# An antibody Fv meets an AlpA family phage regulatory protein

The starting design is an antibody Fv with no reliably modelled position on its target, an AlpA family phage regulatory protein from Pseudomonadota. All structures and changes in binding here are computed, not measured.

Target: MKPQDTPEALADLPPEYVLWSASTVGAVTGLGGRTAIYNAIKNDGLPKPLRIGGRKSMWRKSDVLAWIDSRQQCLSTSPHLMKGKQP

Starting design: VH: DVQLVESGGGLVQPGGSRKLSCAASGFTFSDYNMHWVRQAPEMGLEWVAYIFPYVDLQYYGDTVKGRFTISRDNPKNTLFLQMTSLRSEDTAMYYCARALGKDGSLFGAIAYWGQGTSVTVSS VL: NIMLTQSPSSLAVSAGERVTMSCKSTQSLYLSFLNRNLLAWYQQKPGQSPKLLIYWASTRASGVPDRFTGSGSGTDFTLTINSVQPEDLAVYYCHQSSSRTTFGGGTKLEIK

Modelled complex:
């Protein structure tokens, strides 16, 4: 499924209720396909998808964007390290 | 050939509004992330706004957030920048620009630039 | 926001000389999930629009002469022009797309 087949139908929902397909997540993040997305879940803290209908994996738009925003800090930094010691 | 042609600039009074347009040709416009970047006279480049091609996703520079709106009309191959509450510090050359690749990612470089349209905010 | 600091702010050299200019960021530009340093270099000649030279820190854009070399990773990046030509008179900007999008302040290159 191409990203452009989904987004317009979801644009009217409040942002916390907008769901993104794997293809949309891959396009927005630059990860591309499913293998890179799975590796990002495993290795880079990308949120796990919601299971819809027991089979379909979808992500909350807000969760993906929050993950993107945190990339520089979230990959290497714990809150206790930032509080306890200066870089 | 990728071409981006900006229009709609000119003189405007402080507090006024202006809508810039960018006509795109030579590529599938609906596949690409698009940007507005500005350059005040004798100054560096300042990123203004970004619009994603597939989903309702826009980002703004802190200096324009809340005052400027980026939009696109994919059937007409046209990018827009609606500017409101204009200030003298908004005086600049405004460039329309296209992302390097069509993967649609937030992380792409900016590859193709128009010639710009000048906006002057003055009494 | 990530800030980019370019140095020097300007320099003047003779044609044929080697030029090195620096771009430093306040945070790492490396994104592990993309395995890229998301730093680009742009050239802006007088009276012209910017032109992409280098992306992903070290990849030359199409049509860019091989005298232009990008290097570095993390927070420290360098643009080198190995044998400067008269047509290289320009301001050079670095640009990051790792977290939102920002430009450096530029380095002005003059040819004596």
């Amino acid at each position: 499924m191409k990203p452009q087949d989904t987004p317009e139908a979801l644009a009217d929902l409040p942002p916390e209720y907008v769901l993104w397909s794997a293809s949309t997540v891959g396009a927005v993040t630059g990860l591309g396909g499913r293998t890179a997305i799975y590796n990002a879940i495993k290795n880079d803290g990308l949120p796990k998808p919601l299971r819809i209908g027991g089979r379909k994996s979808m992500w909350r738009k807000s969760d993906v964007l929050a993950w993107i925003d945190s990339r520089q800090q979230c990959l290497s930094t714990s809150p206790h390290l930032m509080k306890g010691k200066q870089p | 050939d990728v071409q981006l042609v900006e229009s709609g600039g000119g003189l405007v009074q402080p507090g006024g509004s202006r809508k810039l347009s960018c006509a795109a040709s030579g590529f599938t416009f609906s596949d690409y992330n698009m940007h507005w970047v500005r350059q005040a006279p004798e100054m560096g480049l300042e990123w203004v706004a970004y619009i994603f091609p597939y989903v309702d996703l826009q980002y703004y520079g802190d200096t324009v957030k809340g005052r400027f709106t980026i939009s696109r009309d994919n059937p007409k191959n046209t990018l827009f920048l609606q500017m409101t509450s204009l200030r003298s510090e908004d005086t600049a050359m405004y460039y329309c620009a296209r992302a390097l690749g069509k993967d649609g990612s937030l992380f792409g470089a900016i590859a193709y630039w128009g010639q710009g349209t000048s906006v002057t905010v003055s009494s | 926001n990530i800030m980019l600091t370019q140095s020097p702010s300007s320099l003047a050299v003779s044609a044929g000389e080697r030029v090195t200019m620096s771009c430093k960021s306040t945070q790492s530009l490396y994104l592990s999930f993309l395995n890229r340093n998301l730093l680009a270099w742009y050239q802006q000649k007088p009276g012209q629009s910017p032109k992409l030279l280098i992306y992903w820190a070290s990849t030359r854009a199409s049509g860019v002469p091989d005298r232009f070399t990008g290097s570095g990773s993390g927070t420290d990046f360098t643009l080198t022009i190995n044998s400067v030509q008269p047509e290289d008179l320009a301001v050079y900007y670095c640009h990051q797309s790792s977290s939102r999008t920002t430009f450096g302040g530029g380095t002005k290159l003059e040819i004596k």

Numbering runs sequentially along each chain. Binder residues are marked heavy or light, and each step is compared with the working design, the best so far.

## Heavy-chain loops and the light-chain face

Q: Neither starting residue has a known contact. Is the effect of heavy F52->I with light R100->F on affinity positive, negative, or null?

A: Negative, by prediction. An aromatic ring and a positive charge are replaced, but the pose stays uncertain and offers no explanation.

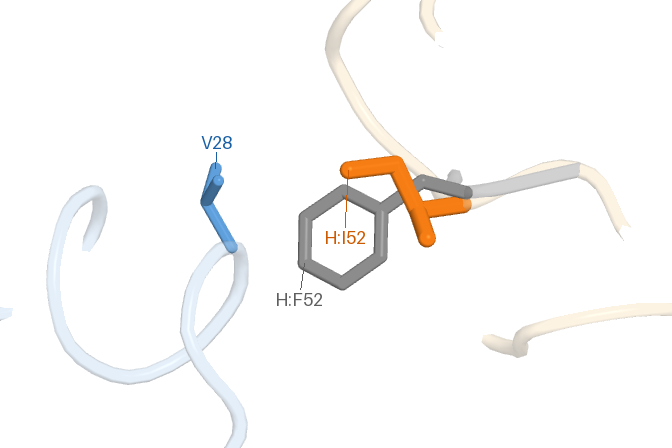
Heavy F52->I near target V28, with the old binder overlaid on the new pose (old side chain gray, new orange, target blue). Each close-up shows one of several predicted models, with close polar atoms joined by dashes; the text counts only contacts that most of the models share.

Q: Still without known contacts, which label fits heavy G104->R, light S32->R and light F33->L: beneficial, detrimental, or neutral?

A: Detrimental in the model. The bulky, charged arginines arrive together with the leucine, and no dependable pose separates their effects.

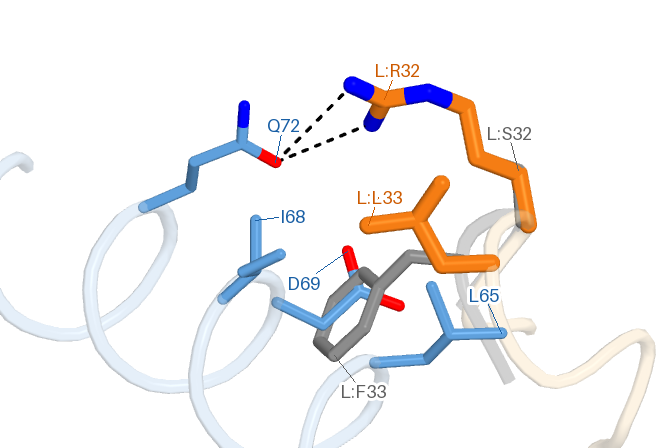
Light F33->L and S32->R with target L65, I68, D69 and Q72, the old binder overlaid on the new pose.

Q: How would heavy S105->H and light F33->V, also without established partners, change engagement with the target?

A: They weaken predicted engagement, and placement remains unclear. Both aliphatic replacements for light F33 have now fared worse, though neither came alone.

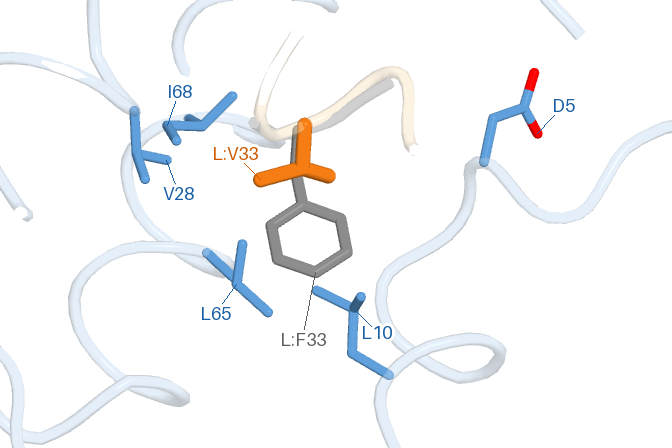
Light F33->V with target V28, L65 and I68, the old binder overlaid on the new pose.

Q: With the original contacts unknown, is the effect of heavy F52->Y, heavy Y54->Q and light L31->M positive, negative, or null?

A: The computed effect is negative. No trustworthy interface emerges to say why.

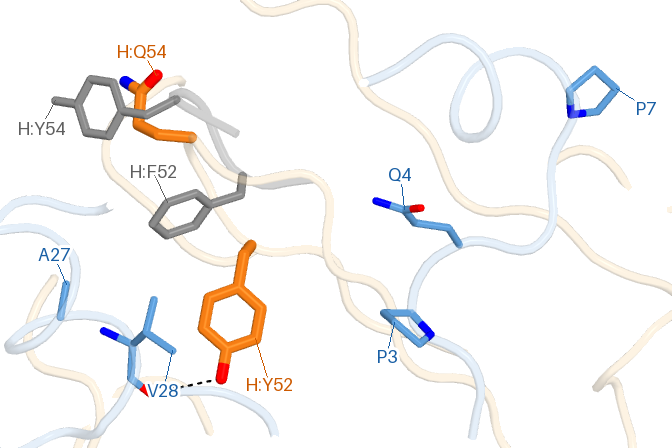
Heavy F52->Y and Y54->Q with target P3, Q4, P7, A27 and V28.

Q: Are heavy F52->Y and light F33->W, replacing rings with no assigned contacts, beneficial, detrimental, or neutral?

A: About neutral in predicted binding, so the start remains the working design. A pose does appear. Heavy Y52 lies against target V28 and hydrogen-bonds to its backbone. Light W33 bonds to the backbone of target T29 and rests on target L31, W67 and R71. Both sites seem able to hold a large ring.

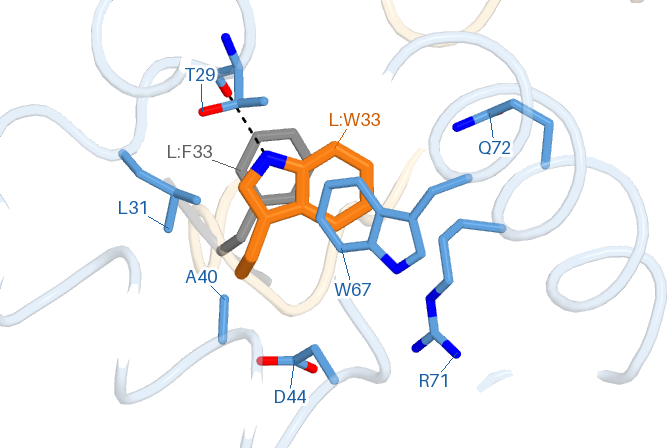
Light F33->W with target T29, L31, W67 and R71.

Q: How would heavy Y54->N and light S97->H, neither with a known partner, change engagement?

A: They strengthen modelled engagement, and the pair becomes the working design. It has a defined pose, yet neither new residue touches the target consistently. Any benefit may be indirect, perhaps through loop shape.

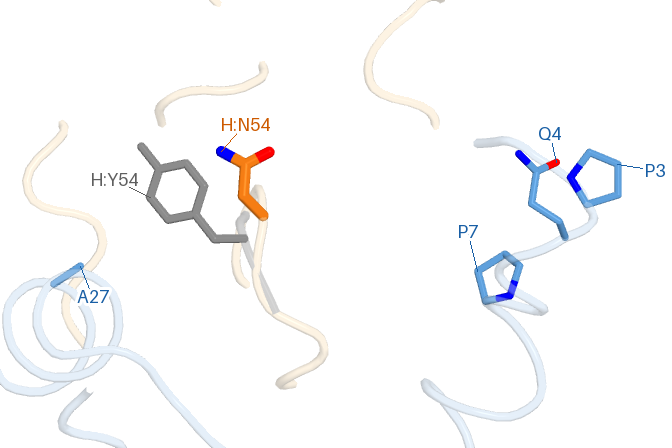
Heavy Y54->N with target P3, Q4, P7 and A27.

## CDR-H2 and the light-chain loops

Q: Heavy D56 hydrogen-bonds to target K61 through its backbone, and light S99 bonds to target Q72 through backbone and side chain. Is the effect of heavy D56->I with light S99->L positive, negative, or null?

A: Negative for predicted affinity, and the pose becomes uncertain. Isoleucine removes a negative charge near a lysine, which may matter, while leucine might fit poorly beside target Q72.

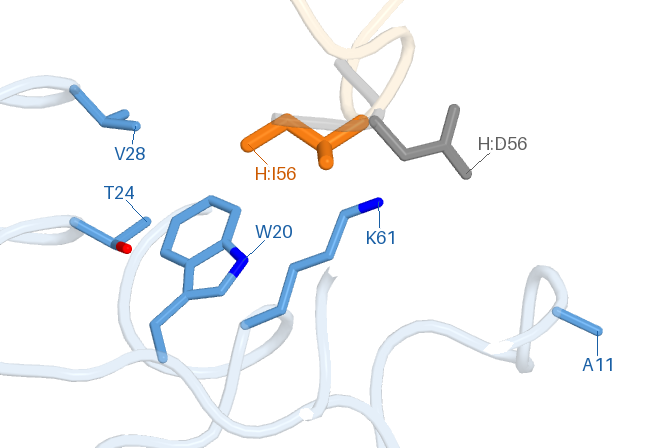
Heavy D56->I with target W20, T24, V28 and K61.

Q: Heavy D56 meets target K61, while light F33 nestles among target T29, L31, D44, W67 and R71. Which label suits heavy D56->W with light F33->S: beneficial, detrimental, or neutral?

A: Strongly detrimental, the model says, with no reliable placement left. Serine cannot cover the surface a ring does, a likely cost given the earlier leucine and valine results. The bulky tryptophan may contribute too.

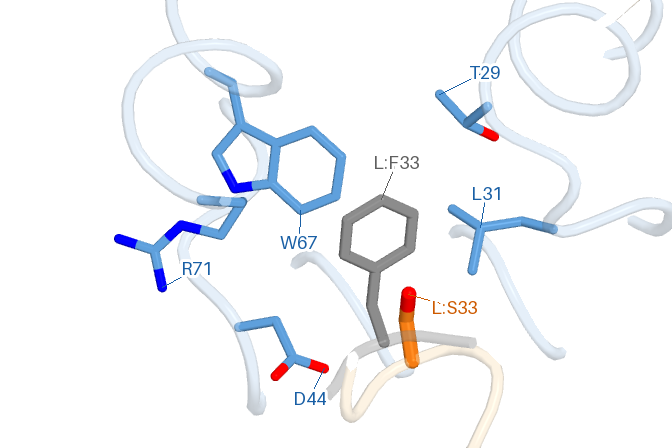
Light F33->S with target T29, L31, D44, W67 and R71, overlaid on the earlier design's pose.

Q: Heavy D103 grazes target A27, and light R100 forms a salt bridge with target D69. How would heavy D103->E and light R100->E change engagement?

A: They sharply weaken predicted engagement and unsettle the pose. The charge reversal is the likelier cause, since it would put a carboxylate opposite target D69.

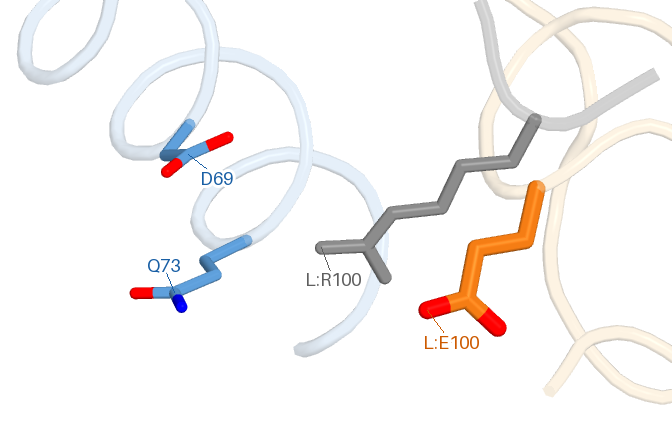
Light R100->E with target D69 and Q73.

Q: Heavy L57 rests on target L65, and light R100 pairs with target D69. Is the effect of heavy L57->S with light R100->Q positive, negative, or null?

A: Strongly negative in the calculation, again without a dependable pose. Serine gives up hydrophobic surface and glutamine gives up charge. Every replacement of light R100 has accompanied a loss, suggesting its charge matters, though none isolates it.

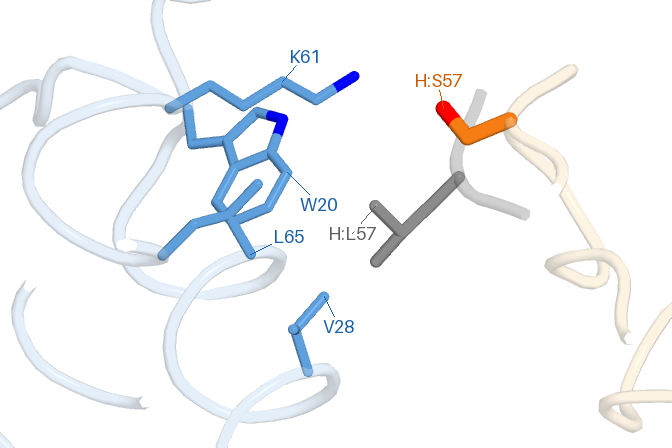
Heavy L57->S with target W20, V28, K61 and L65, overlaid on the earlier design's pose.

Q: Heavy F52 and L57 lean on target V28 and L65, respectively. Are heavy F52->N and L57->F beneficial, detrimental, or neutral?

A: Predicted to be very detrimental, leaving placement in doubt. Asparagine is probably a poor partner for valine, and heavy position 57 may need leucine's shape as well as its hydrophobicity.

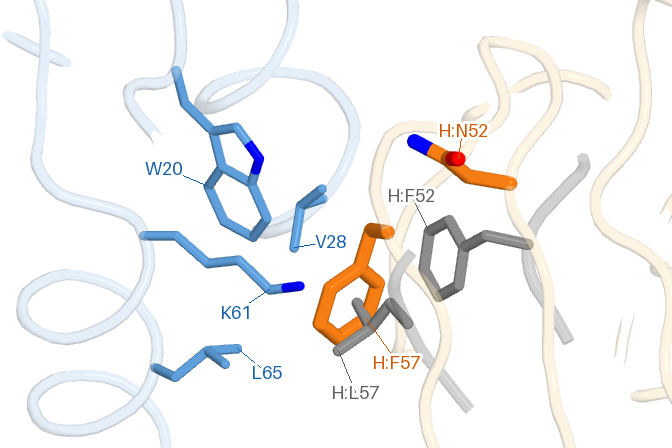
Heavy L57->F and F52->N with target W20, V28, K61 and L65.

## CDR-H3 and its light-chain partners

Q: Heavy L106 shares a backbone hydrogen bond with target V28 and touches target V28 and I68. Heavy F107 covers target T29 and I68. How would heavy L106->F and F107->S change engagement?

A: They weaken computed engagement, and the pose is no longer clear. The first edit may crowd the patch while the second leaves part of it bare.

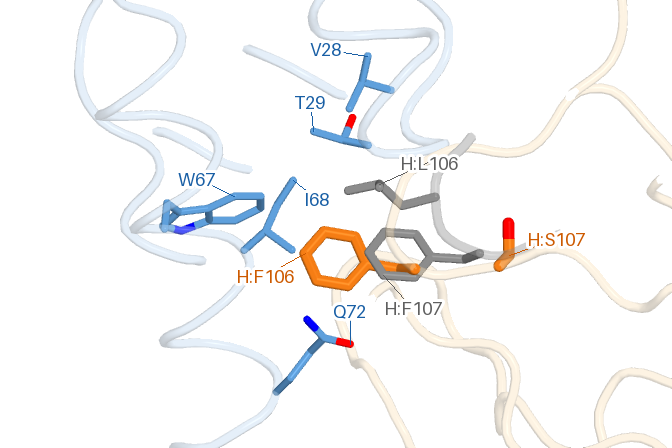
Heavy L106->F and F107->S with target V28, T29 and I68, overlaid on the earlier design's pose.

Q: Heavy S105 bonds backbone to backbone with target A27, light Q27 brushes target Q72, Q73 and S76, and light L34 sits on target G30 and L31. Is the effect of heavy S105->I, light Q27->N and light L34->H positive, negative, or null?

A: Markedly negative by prediction, with no settled pose. As with histidine earlier, a larger residue at heavy 105 may lack room, but the light-chain edits could equally be responsible.

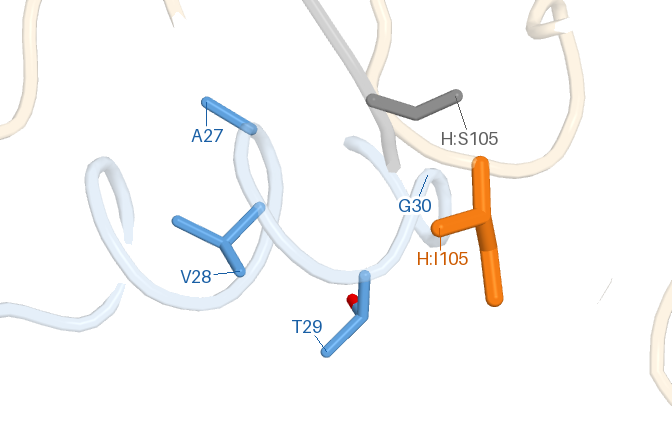
Heavy S105->I with target A27, V28, T29 and G30.

Q: Heavy L106 contacts target V28 and I68, and light S98 hydrogen-bonds to target Q72. Which label fits heavy L106->V with light S98->N: beneficial, detrimental, or neutral?

A: Beneficial in the model, and both edits join the working design. Heavy V106 keeps the backbone bond to target V28 but now packs only against target I68. Light N98 bonds to the backbone of target R71 and lies against target Q72.

The pose shifts, and light Q27 gains a bond to the backbone of target Q73. Light L31, F33 and L34 lose their packing on target R71, T29 and L31, respectively. The compact valine and longer asparagine may together allow a better seating.

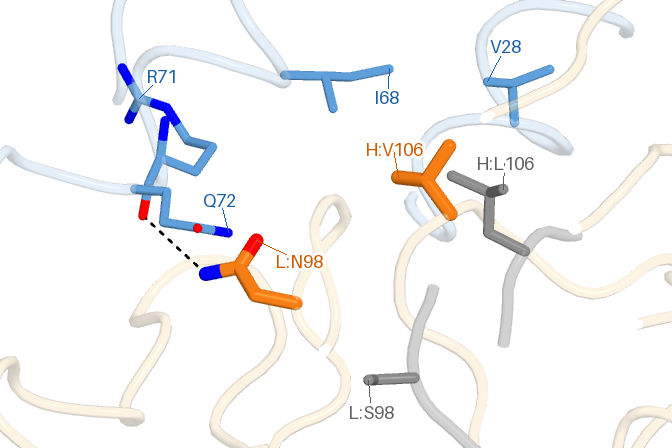
Heavy L106->V and light S98->N with target V28, I68, R71 and Q72.

Q: Heavy D103 skims target A27, heavy G108 has no lasting contact, and light S99 now only grazes target I68 and Q72. How would heavy D103->K, heavy G108->D and light S99->V change engagement?

A: They strengthen predicted engagement and are all kept. Light V99 packs against target I68 and Q72, and light R100 adds a bond from its backbone to target Q72. Valine may fit where the longer leucine, tried before the pose shifted, did not. Heavy K103 remains marginal and heavy D108 has no steady partner, so contacts do not explain their roles.

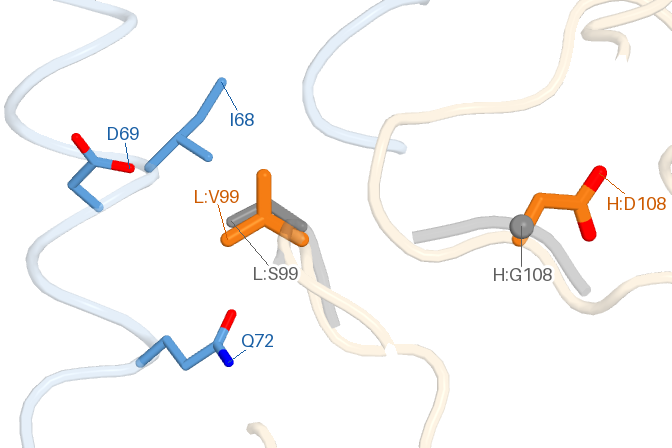
Light S99->V and heavy G108->D with target I68, D69 and Q72.

## The whole interface

That design is the best overall, predicted to bind far better than the start and with a well-defined interface. It carries heavy Y54->N, D103->K, L106->V and G108->D, plus light S97->H, S98->N and S99->V.

Final design: VH: DVQLVESGGGLVQPGGSRKLSCAASGFTFSDYNMHWVRQAPEMGLEWVAYIFPNVDLQYYGDTVKGRFTISRDNPKNTLFLQMTSLRSEDTAMYYCARALGKKGSVFDAIAYWGQGTSVTVSS VL: NIMLTQSPSSLAVSAGERVTMSCKSTQSLYLSFLNRNLLAWYQQKPGQSPKLLIYWASTRASGVPDRFTGSGSGTDFTLTINSVQPEDLAVYYCHQHNVRTTFGGGTKLEIK

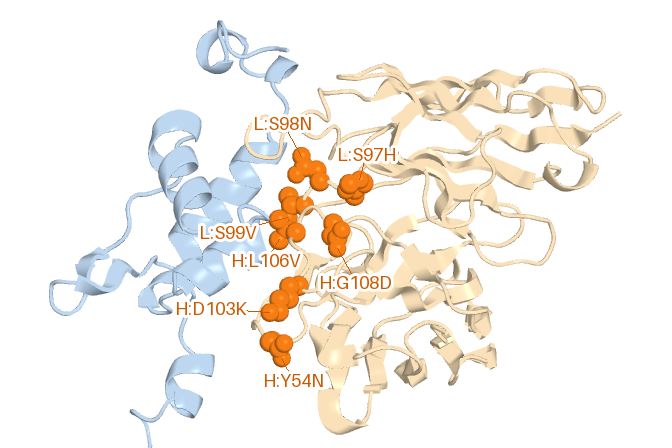
The final complex, with the target pale blue, the binder pale orange and changed side chains as orange spheres.

## What this target wants

The predictions favor hydrophobic cover across the target's helices. Heavy F52 meets target V28, heavy V55 meets target W20, T24 and V28, and heavy L57 meets target L65. Large rings suit heavy 107, against target T29 and R71, and light 33, against target L31, W67 and R71. Compact valines at heavy 106 and light 99 suit target I68.

Polar contacts frame this surface. The models favor a positive side chain at light 100 opposite target D69, light S32 bonding to target D44, and backbone bonds from heavy D56, heavy V106 and light R100 to target K61, V28 and Q72, respectively.

Edits were always combined, so the cautions are inferences. The predictions argue against shrinking the rings at heavy 52, heavy 107 or light 33, removing the charge at heavy 56 or light 100, replacing heavy L57, and adding bulk at heavy 105 or 106.